Designing a minibinder for a Bacillus MerR family regulator

The target is a MerR family transcriptional regulator from Bacillus, and its sequence here may cover just one domain.

Target sequence: MHNFNVVQKIMAFRKGAGLTSKRLAEMADITPSMLSKIEKGITNPSLQTLKLISVALTIPLFNFFLEDTNTEELVVRADHRKK

The binder is a 94-residue minibinder, which starts as: IFARFRRGLIRFFRNTLEDAKRSGEREADLRELLSDVDNTIALIEAPSPEPLLAYFFRRPGGSTAGLPRPSARALARFRREAKAVQRRVRAALA

Here is the predicted structure of the unmutated complex.
């Protein structure tokens, strides 16, 4: 599974909001089994599913697609740029 | 901020396609990805940036007022990259 960063962000935002996986799934109107598979990296979420999750978490959707949650541009340089 | 979001979203689409290919290219998975990519392109090509900002950048319950607007050049790049992914997904469905 290649979307590890997105999964990590889902889990981080959920835990920061104090929600269980079951509760977040209920709020996002997805099955608990679906969210469990997503958090375990077994299946990729669709963009629509991520939208539902973002609404339940009360965050803008774009947050799932930023790789650096610290937003520390302090040391960003040539070594972040890749091929 | 917009360039980082664009890179992350396009990478998300590319990675989703690669995972679908590794898991046997199930038509339902590819069609779901295509729907997401098509919807994104429709937002990019809308007459104003407001639908794109509302979908991706607005906090639920909030407004788009005050959100930074992407430049025409940033949108053009986003459009080109999204269409490249669309072509790859369509090729996988053929």
């Amino acid at each position: 599974m290649h979307n590890f960063n997105v999964v990590q962000k889902i889990m981080a935002f959920r835990k920061g909001a104090g929600l269980t996986s079951k509760r977040l799934a209920e709020m996002a109107d997805i099955t608990p089994s679906m969210l469990s598979k997503i958090e375990k990296g077994i299946t990729n979420p669709s963009l629509q599913t991520l939208k539902l999750i973002s609404v339940a978490l009360t965050i803008p959707l774009f947050n799932f697609f930023l790789e650096d949650t610290n937003t520390e541009e302090l040391v960003v340089r040539a070594d972040h740029r890749k091929k | 901020i917009f360039a980082r979001f664009r890179r992350g979203l396009i990478r998300f689409f590319r990675n989703t396609l690669e995972d679908a290919k590794r898991s046997g290219e199930r038509e339902a998975d590819l069609r779901e990805l295509l729907s997401d990519v098509d919807n994104t392109i429709a937002l990019i090509e809308a007459p104003s940036p407001e639908p794109l900002l509302a979908y991706f950048f607005r906090r639920p319950g909030g407004s788009t007022a005050g959100l930074p607007r992407p430049s025409a050049r940033a949108l053009a790049r986003f459009r080109r990259e999204a269409k490249a992914v669309q072509r790859r997904v369509r090729a996988a469905l053929a």

The site on the target includes the hydrophobic residues L47, L50, L61, F62, F65 and L66, along with polar loop residues such as H2, N3, N44 and E67. All structures and binding outcomes here are computed, not measured. Each variant is built from the current lead, initially the starting design, and its replacements carry forward only if it takes over.

The first variant combines G8W and E32N. Binder G8 grazes target F65, while E32 rests on target S46. Predicted binding is much weaker. W8 reaches target N5, V6, F65 and E67, and N32 has no steady contact. Tryptophan may crowd this spot, though the two effects cannot be separated.

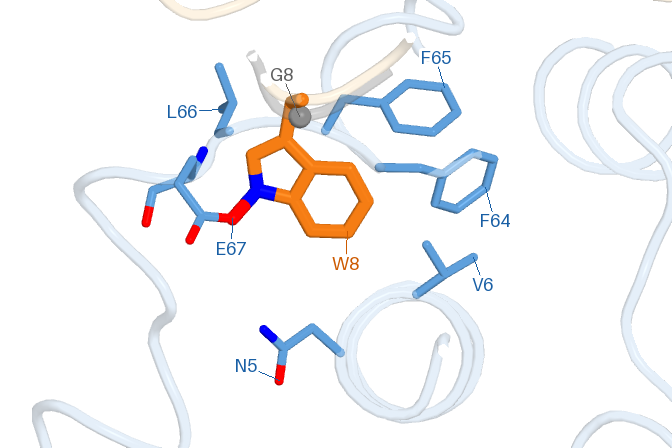
G8W, with the old residue in gray, the new in orange and target residues including V6, F65 and E67 in blue. In every panel, a dashed line is a polar contact in that particular model; the description keeps to bonds found in a majority of the models.

Next come N15S, R22N and R59T. N15 hydrogen-bonds to target H2 and N3, R22 touches target H2, and R59 meets target T58 and P60. The model suggests looser binding. S15 and T59 lose their predecessors' hydrogen bonds and N22 has no steady partner, so thinner polar contact may be responsible.

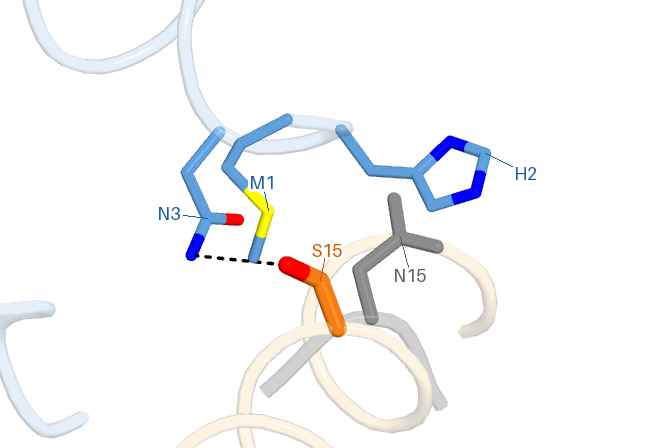
N15S beside target M1, H2 and N3.

R11E, F56Y and R58W alter a salt bridge to target E67, a ring against target L47 and L61, and a glancing contact with target P60. This variant is the weaker predicted binder. Y56 keeps its contacts and adds target F65, while W58 stays peripheral. Suspicion falls on E11, which loses the salt bridge by reversing the charge.

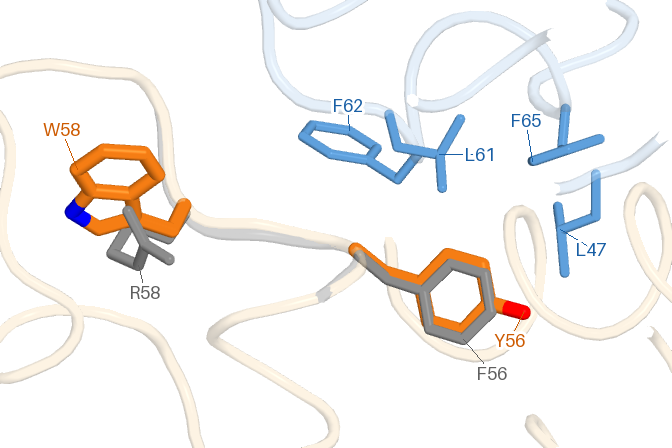
F56Y and R58W with target L47, L61, F62 and F65.

F5I, D36S and R59N follow. F5 lies against target F62 and F65, while D36 and R59 hydrogen-bond to the target backbone at L47 and T58. The computed call: worse. Both bonds disappear, and I5 trades target F65 for L66. The shorter side chains probably cannot reach their old partners.

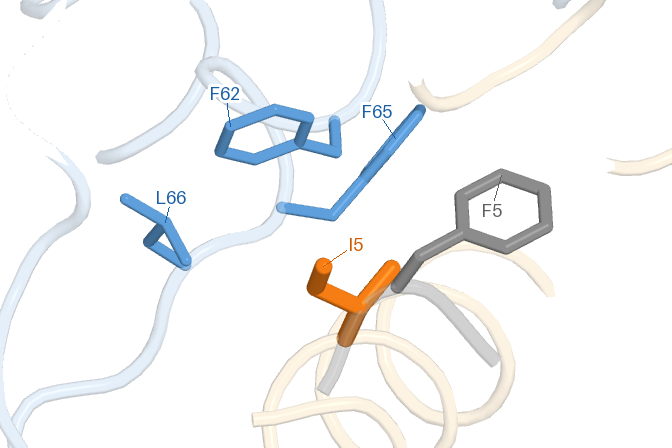
F5I beside target F62, F65 and L66.

F12I changes a ring nestled among target N3, P45, L50 and F65, and R58F changes a residue skimming target P60. Binding afterward is predicted to be far weaker. I12 gains target V6 but loses P45 and L50, while F58 remains marginal. Isoleucine likely leaves the ring's space underfilled.

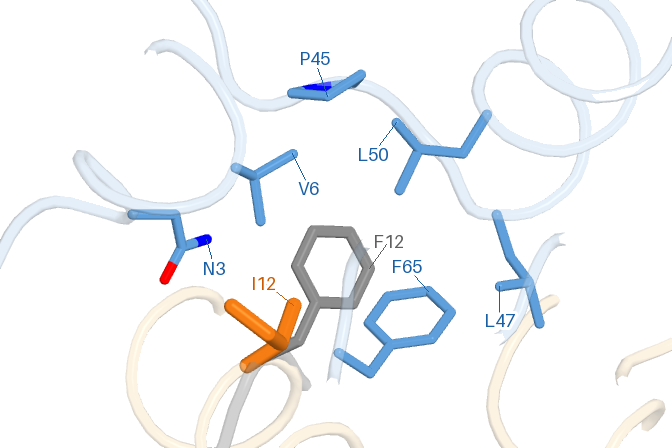
F12I among target N3, V6, P45, L50 and F65.

F5Y and F56A alter the rings on target F62/F65 and L47/L61, while D19E changes a hydrogen-bond partner of target H2 and N44. The modeled complex points to a looser hold. Y5 keeps its partners, but A56 retains only backbone bonds and E19 merely touches target N44. Either loss could explain the decline.

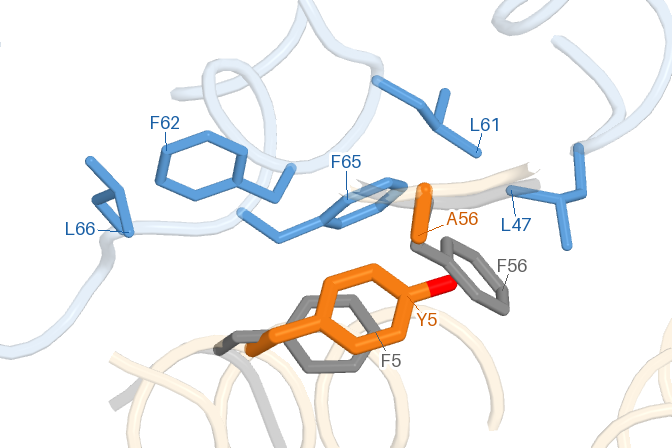
F56A and F5Y with target L47, L61, F62 and F65.

Another variant carries R4L, L9F and F56L. R4 brushes the target around L66, L9 touches target F65, and F56 covers target L47 and L61. It is expected to bind more weakly than the current lead. F9 adds target L47, but L56 loses the ring's packing, suggesting that hydrophobicity alone is insufficient there.

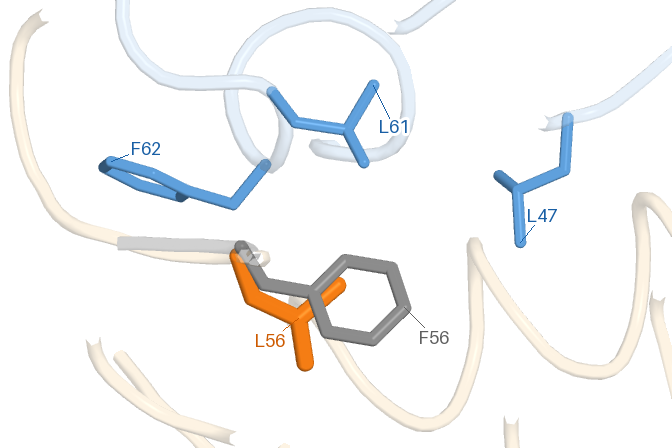
F56L beside target L47, L61 and F62.

R4N and D19S change that lightly engaged arginine and the aspartate contacting target M1, H2 and N44. The prediction: about the same. S19 keeps only the bond to target N44, while N4 gains target L66 and a bond to the E67 backbone. Gain and loss may cancel.

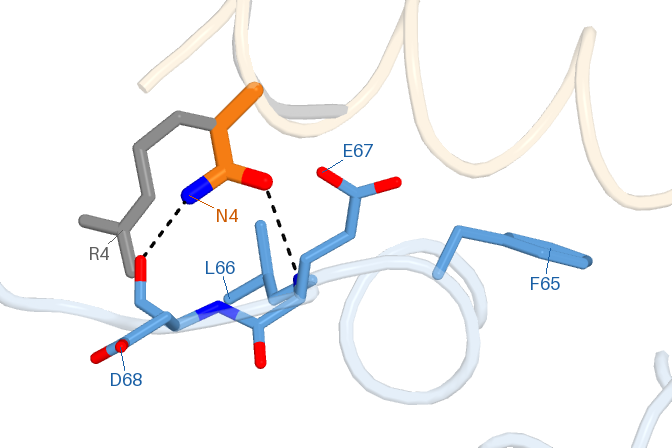
R4N near target L66 and E67, with the old binder laid onto the new pose.

F5R, N15D and F56W revisit the ring on target F62/F65, the amide bonded to target H2/N3 and the ring on target L47/L61. Modeled binding is much weaker. W56 keeps its contacts, but R5 loses target F65 and D15 loses the hydrogen bonds. The new charges plausibly suit neither spot.

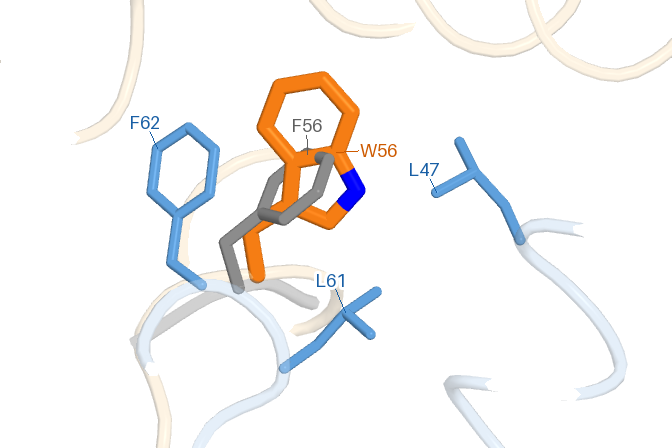
F56W beside target L47, L61 and F62.

Next are E32T, E50D and R58A. E32 rests on target S46, E50 has no steady target contact, and R58 skims target P60. The model suggests tighter binding, making this the current lead. The new residues hardly engage the target, although binder R4 now settles against target L66. The contacts do not clearly explain the gain.

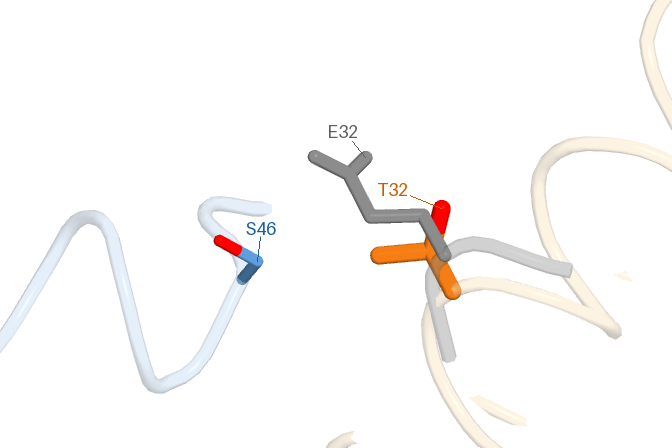
E32T beside target S46.

Y55V and P60V replace a tyrosine against target L47, K51 and L61 and a proline against target V55, T58 and I59. This variant is the weaker binder in the model. Binder V55 keeps only its backbone bond to target K51, and V60 touches only target V55. Lost packing is the likely cost.

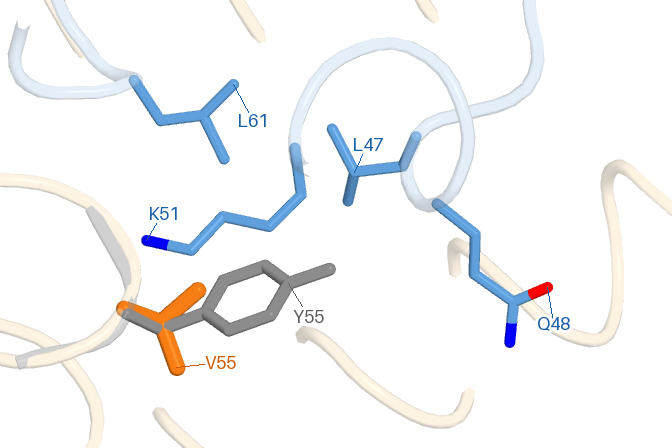
Y55V with target L47, K51 and L61.

L9M, N15A and D36G change a contact with target F65 and the hydrogen-bond partners of target H2, N3 and L47. The computed verdict: worse. M9 still meets target F65, but alanine and glycine cannot make side-chain hydrogen bonds, which probably accounts for the drop.

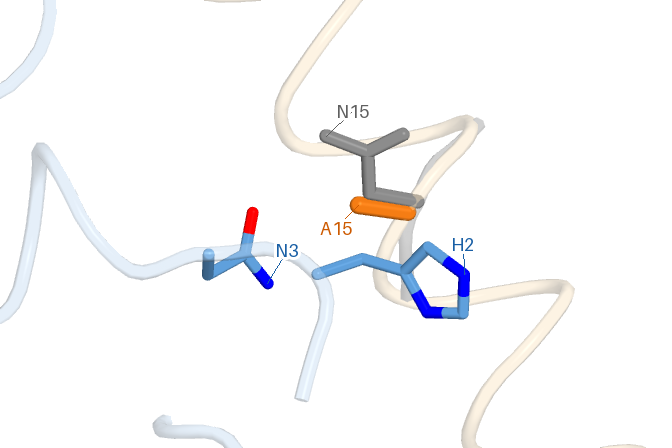
N15A beside target H2 and N3.

R4Q, L9K and F56Y act on residues touching target L66/E67, F65 and L47/L61, respectively. Predicted binding is far weaker. Q4 loses target L66, Y56 adds target F65, and K9 lies against target L47 and F65. Burying lysine's charge among these hydrophobic groups may be costly.

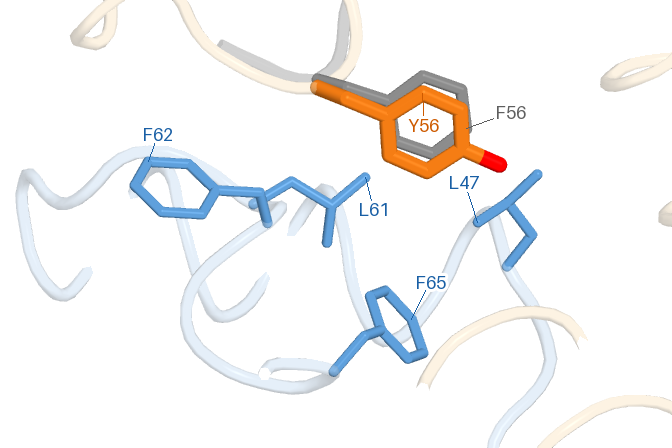
F56Y with target L47, L61, F62 and F65.

F56N, F57K and P60L arrive together. F56 pairs its backbone with target L61 and F62, F57 touches target F62, and binder P60 meets target V55, T58 and I59. The modeled complex indicates much looser binding. N56 loses the backbone pairing, K57 has no steady contact, and L60 shifts off target V55. The whole segment seems to sit differently.

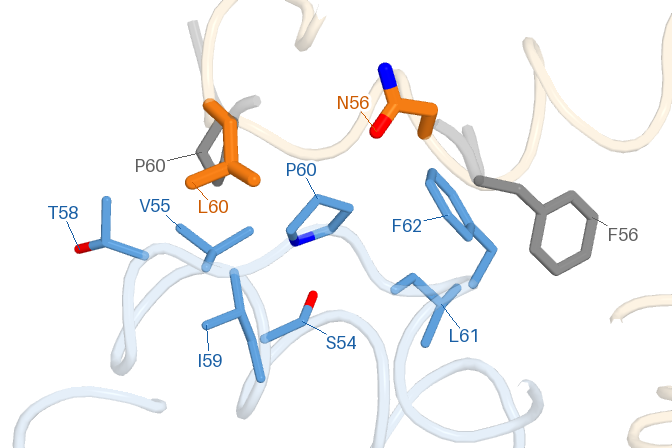
F56N and P60L with target V55, T58, I59, P60, L61 and F62.

R11K, N15H and A58L alter the salt bridge to target E67, the bonds to target H2 and N3, and a faint contact with target P60. This is a much weaker predicted binder. K11 preserves the bridge and L58 stays peripheral, but H15 loses its bonds and binder D19 loses some too. The histidine ring may disrupt this polar network.

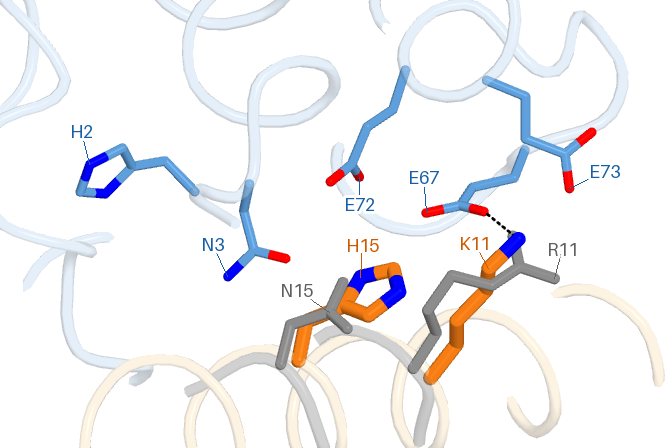
R11K and N15H with target H2, N3 and E67.

I1M changes the residue on target F62 and L66, and S35A changes one with no steady target contact. The computed call: better, so both join the current lead. Binder M1 keeps the same partners and A35 gains none, leaving the cause unclear. Methionine's flexibility or alanine's preference for helices could help.

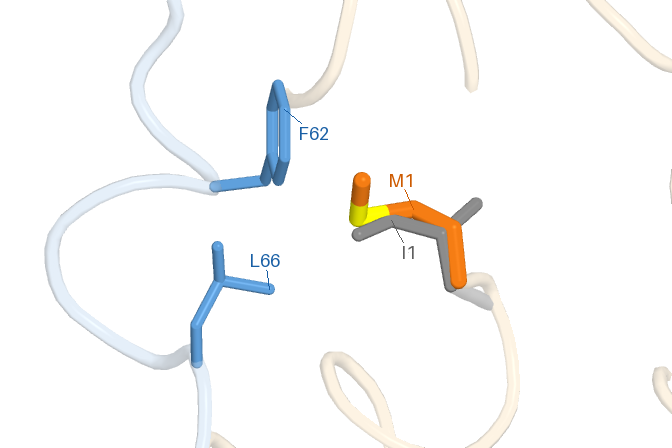
I1M beside target F62 and L66.

L9F and F12L swap two side chains. L9 touches target F65, while F12 now contacts target N3, V6, P45, L50 and F65. Binding is predicted to weaken. F9 adds target L47, but L12 keeps only target N3 and F65. Like isoleucine, leucine seems too short to stand in for the ring.

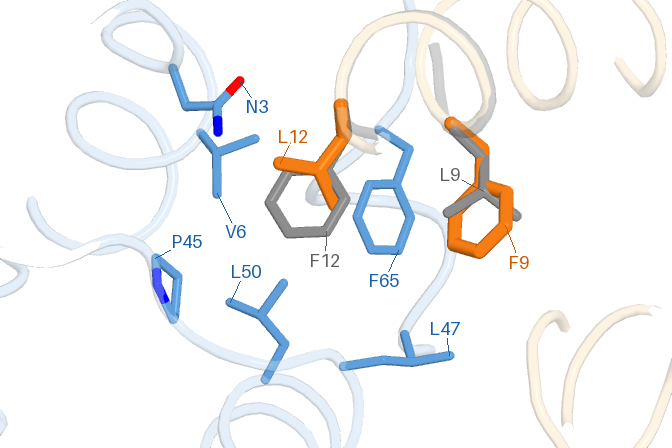
F12L and L9F among target V6, P45, L47, L50 and F65.

F13W enlarges a ring on target L47, and R22L replaces a residue now only grazing target H2. The model suggests essentially unchanged binding. W13 still meets target L47 and L22 has no steady contact, so both positions appear to allow some variation.

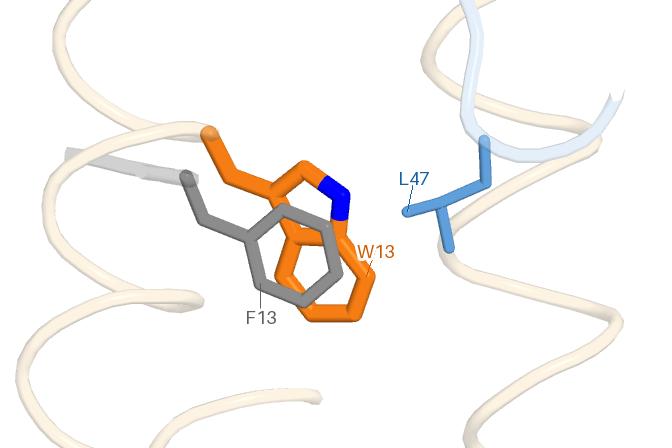
F13W beside target L47.

F5W, G8V and D19H change the ring on target F62/F65, a glycine near target F65/E67, and the aspartate bonded to target H2 and N44. This variant is expected to be the weaker binder. W5 keeps its partners and V8 presses on its neighbors, but H19 loses target M1 and H2, and binder M1 and R4 leave target L66. Those losses, or crowding at position 8, may be responsible.

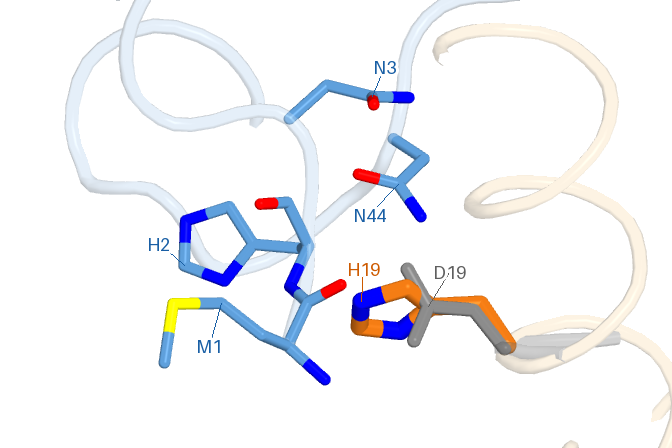
D19H near target M1, H2, N3 and N44, with the old binder laid onto the new pose.

The best design overall carries I1M, E32T, S35A, E50D and R58A. It is predicted to bind far better than the start, and its interface is modeled with confidence, although no replacement can be credited alone.

Final sequence: MFARFRRGLIRFFRNTLEDAKRSGEREADLRTLLADVDNTIALIEAPSPDPLLAYFFARPGGSTAGLPRPSARALARFRREAKAVQRRVRAALA

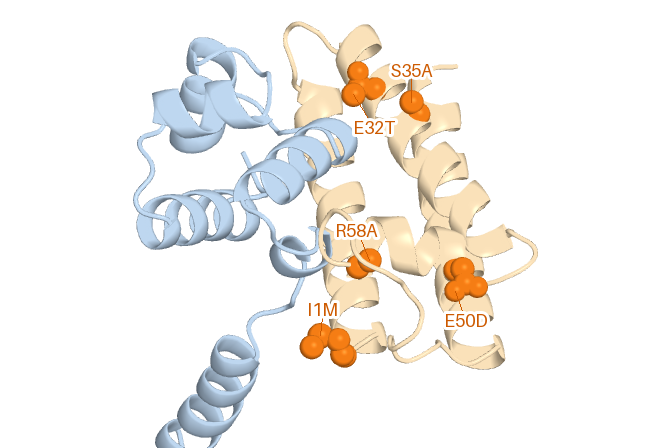
The final complex, with the target pale blue, the binder pale orange and side chains that differ from the start as orange spheres.

The predictions favor a binder that covers the target's hydrophobic surface with aromatic rings: F5 on target F62 and F65, F12 reaching target P45 and L50, and Y55 and F56 on target L47 and L61. They also favor keeping the backbone pairing at binder position 56 and the proline at 60. Around these, the preferred polar residues are N15 for target H2 and N3, and D36 for the target L47 backbone. Binder D19 links target H2 and N44, though serine is tolerated alongside R4N.

Since replacements come in groups, the warnings are inferences: avoid charge at binder positions 5 and 9, bulk at 8, and loss of the rings at 12, 55 and 56. The predicted gains come from changes at the rim or away from the interface, with the aromatic core and its neighboring hydrogen bonds left in place.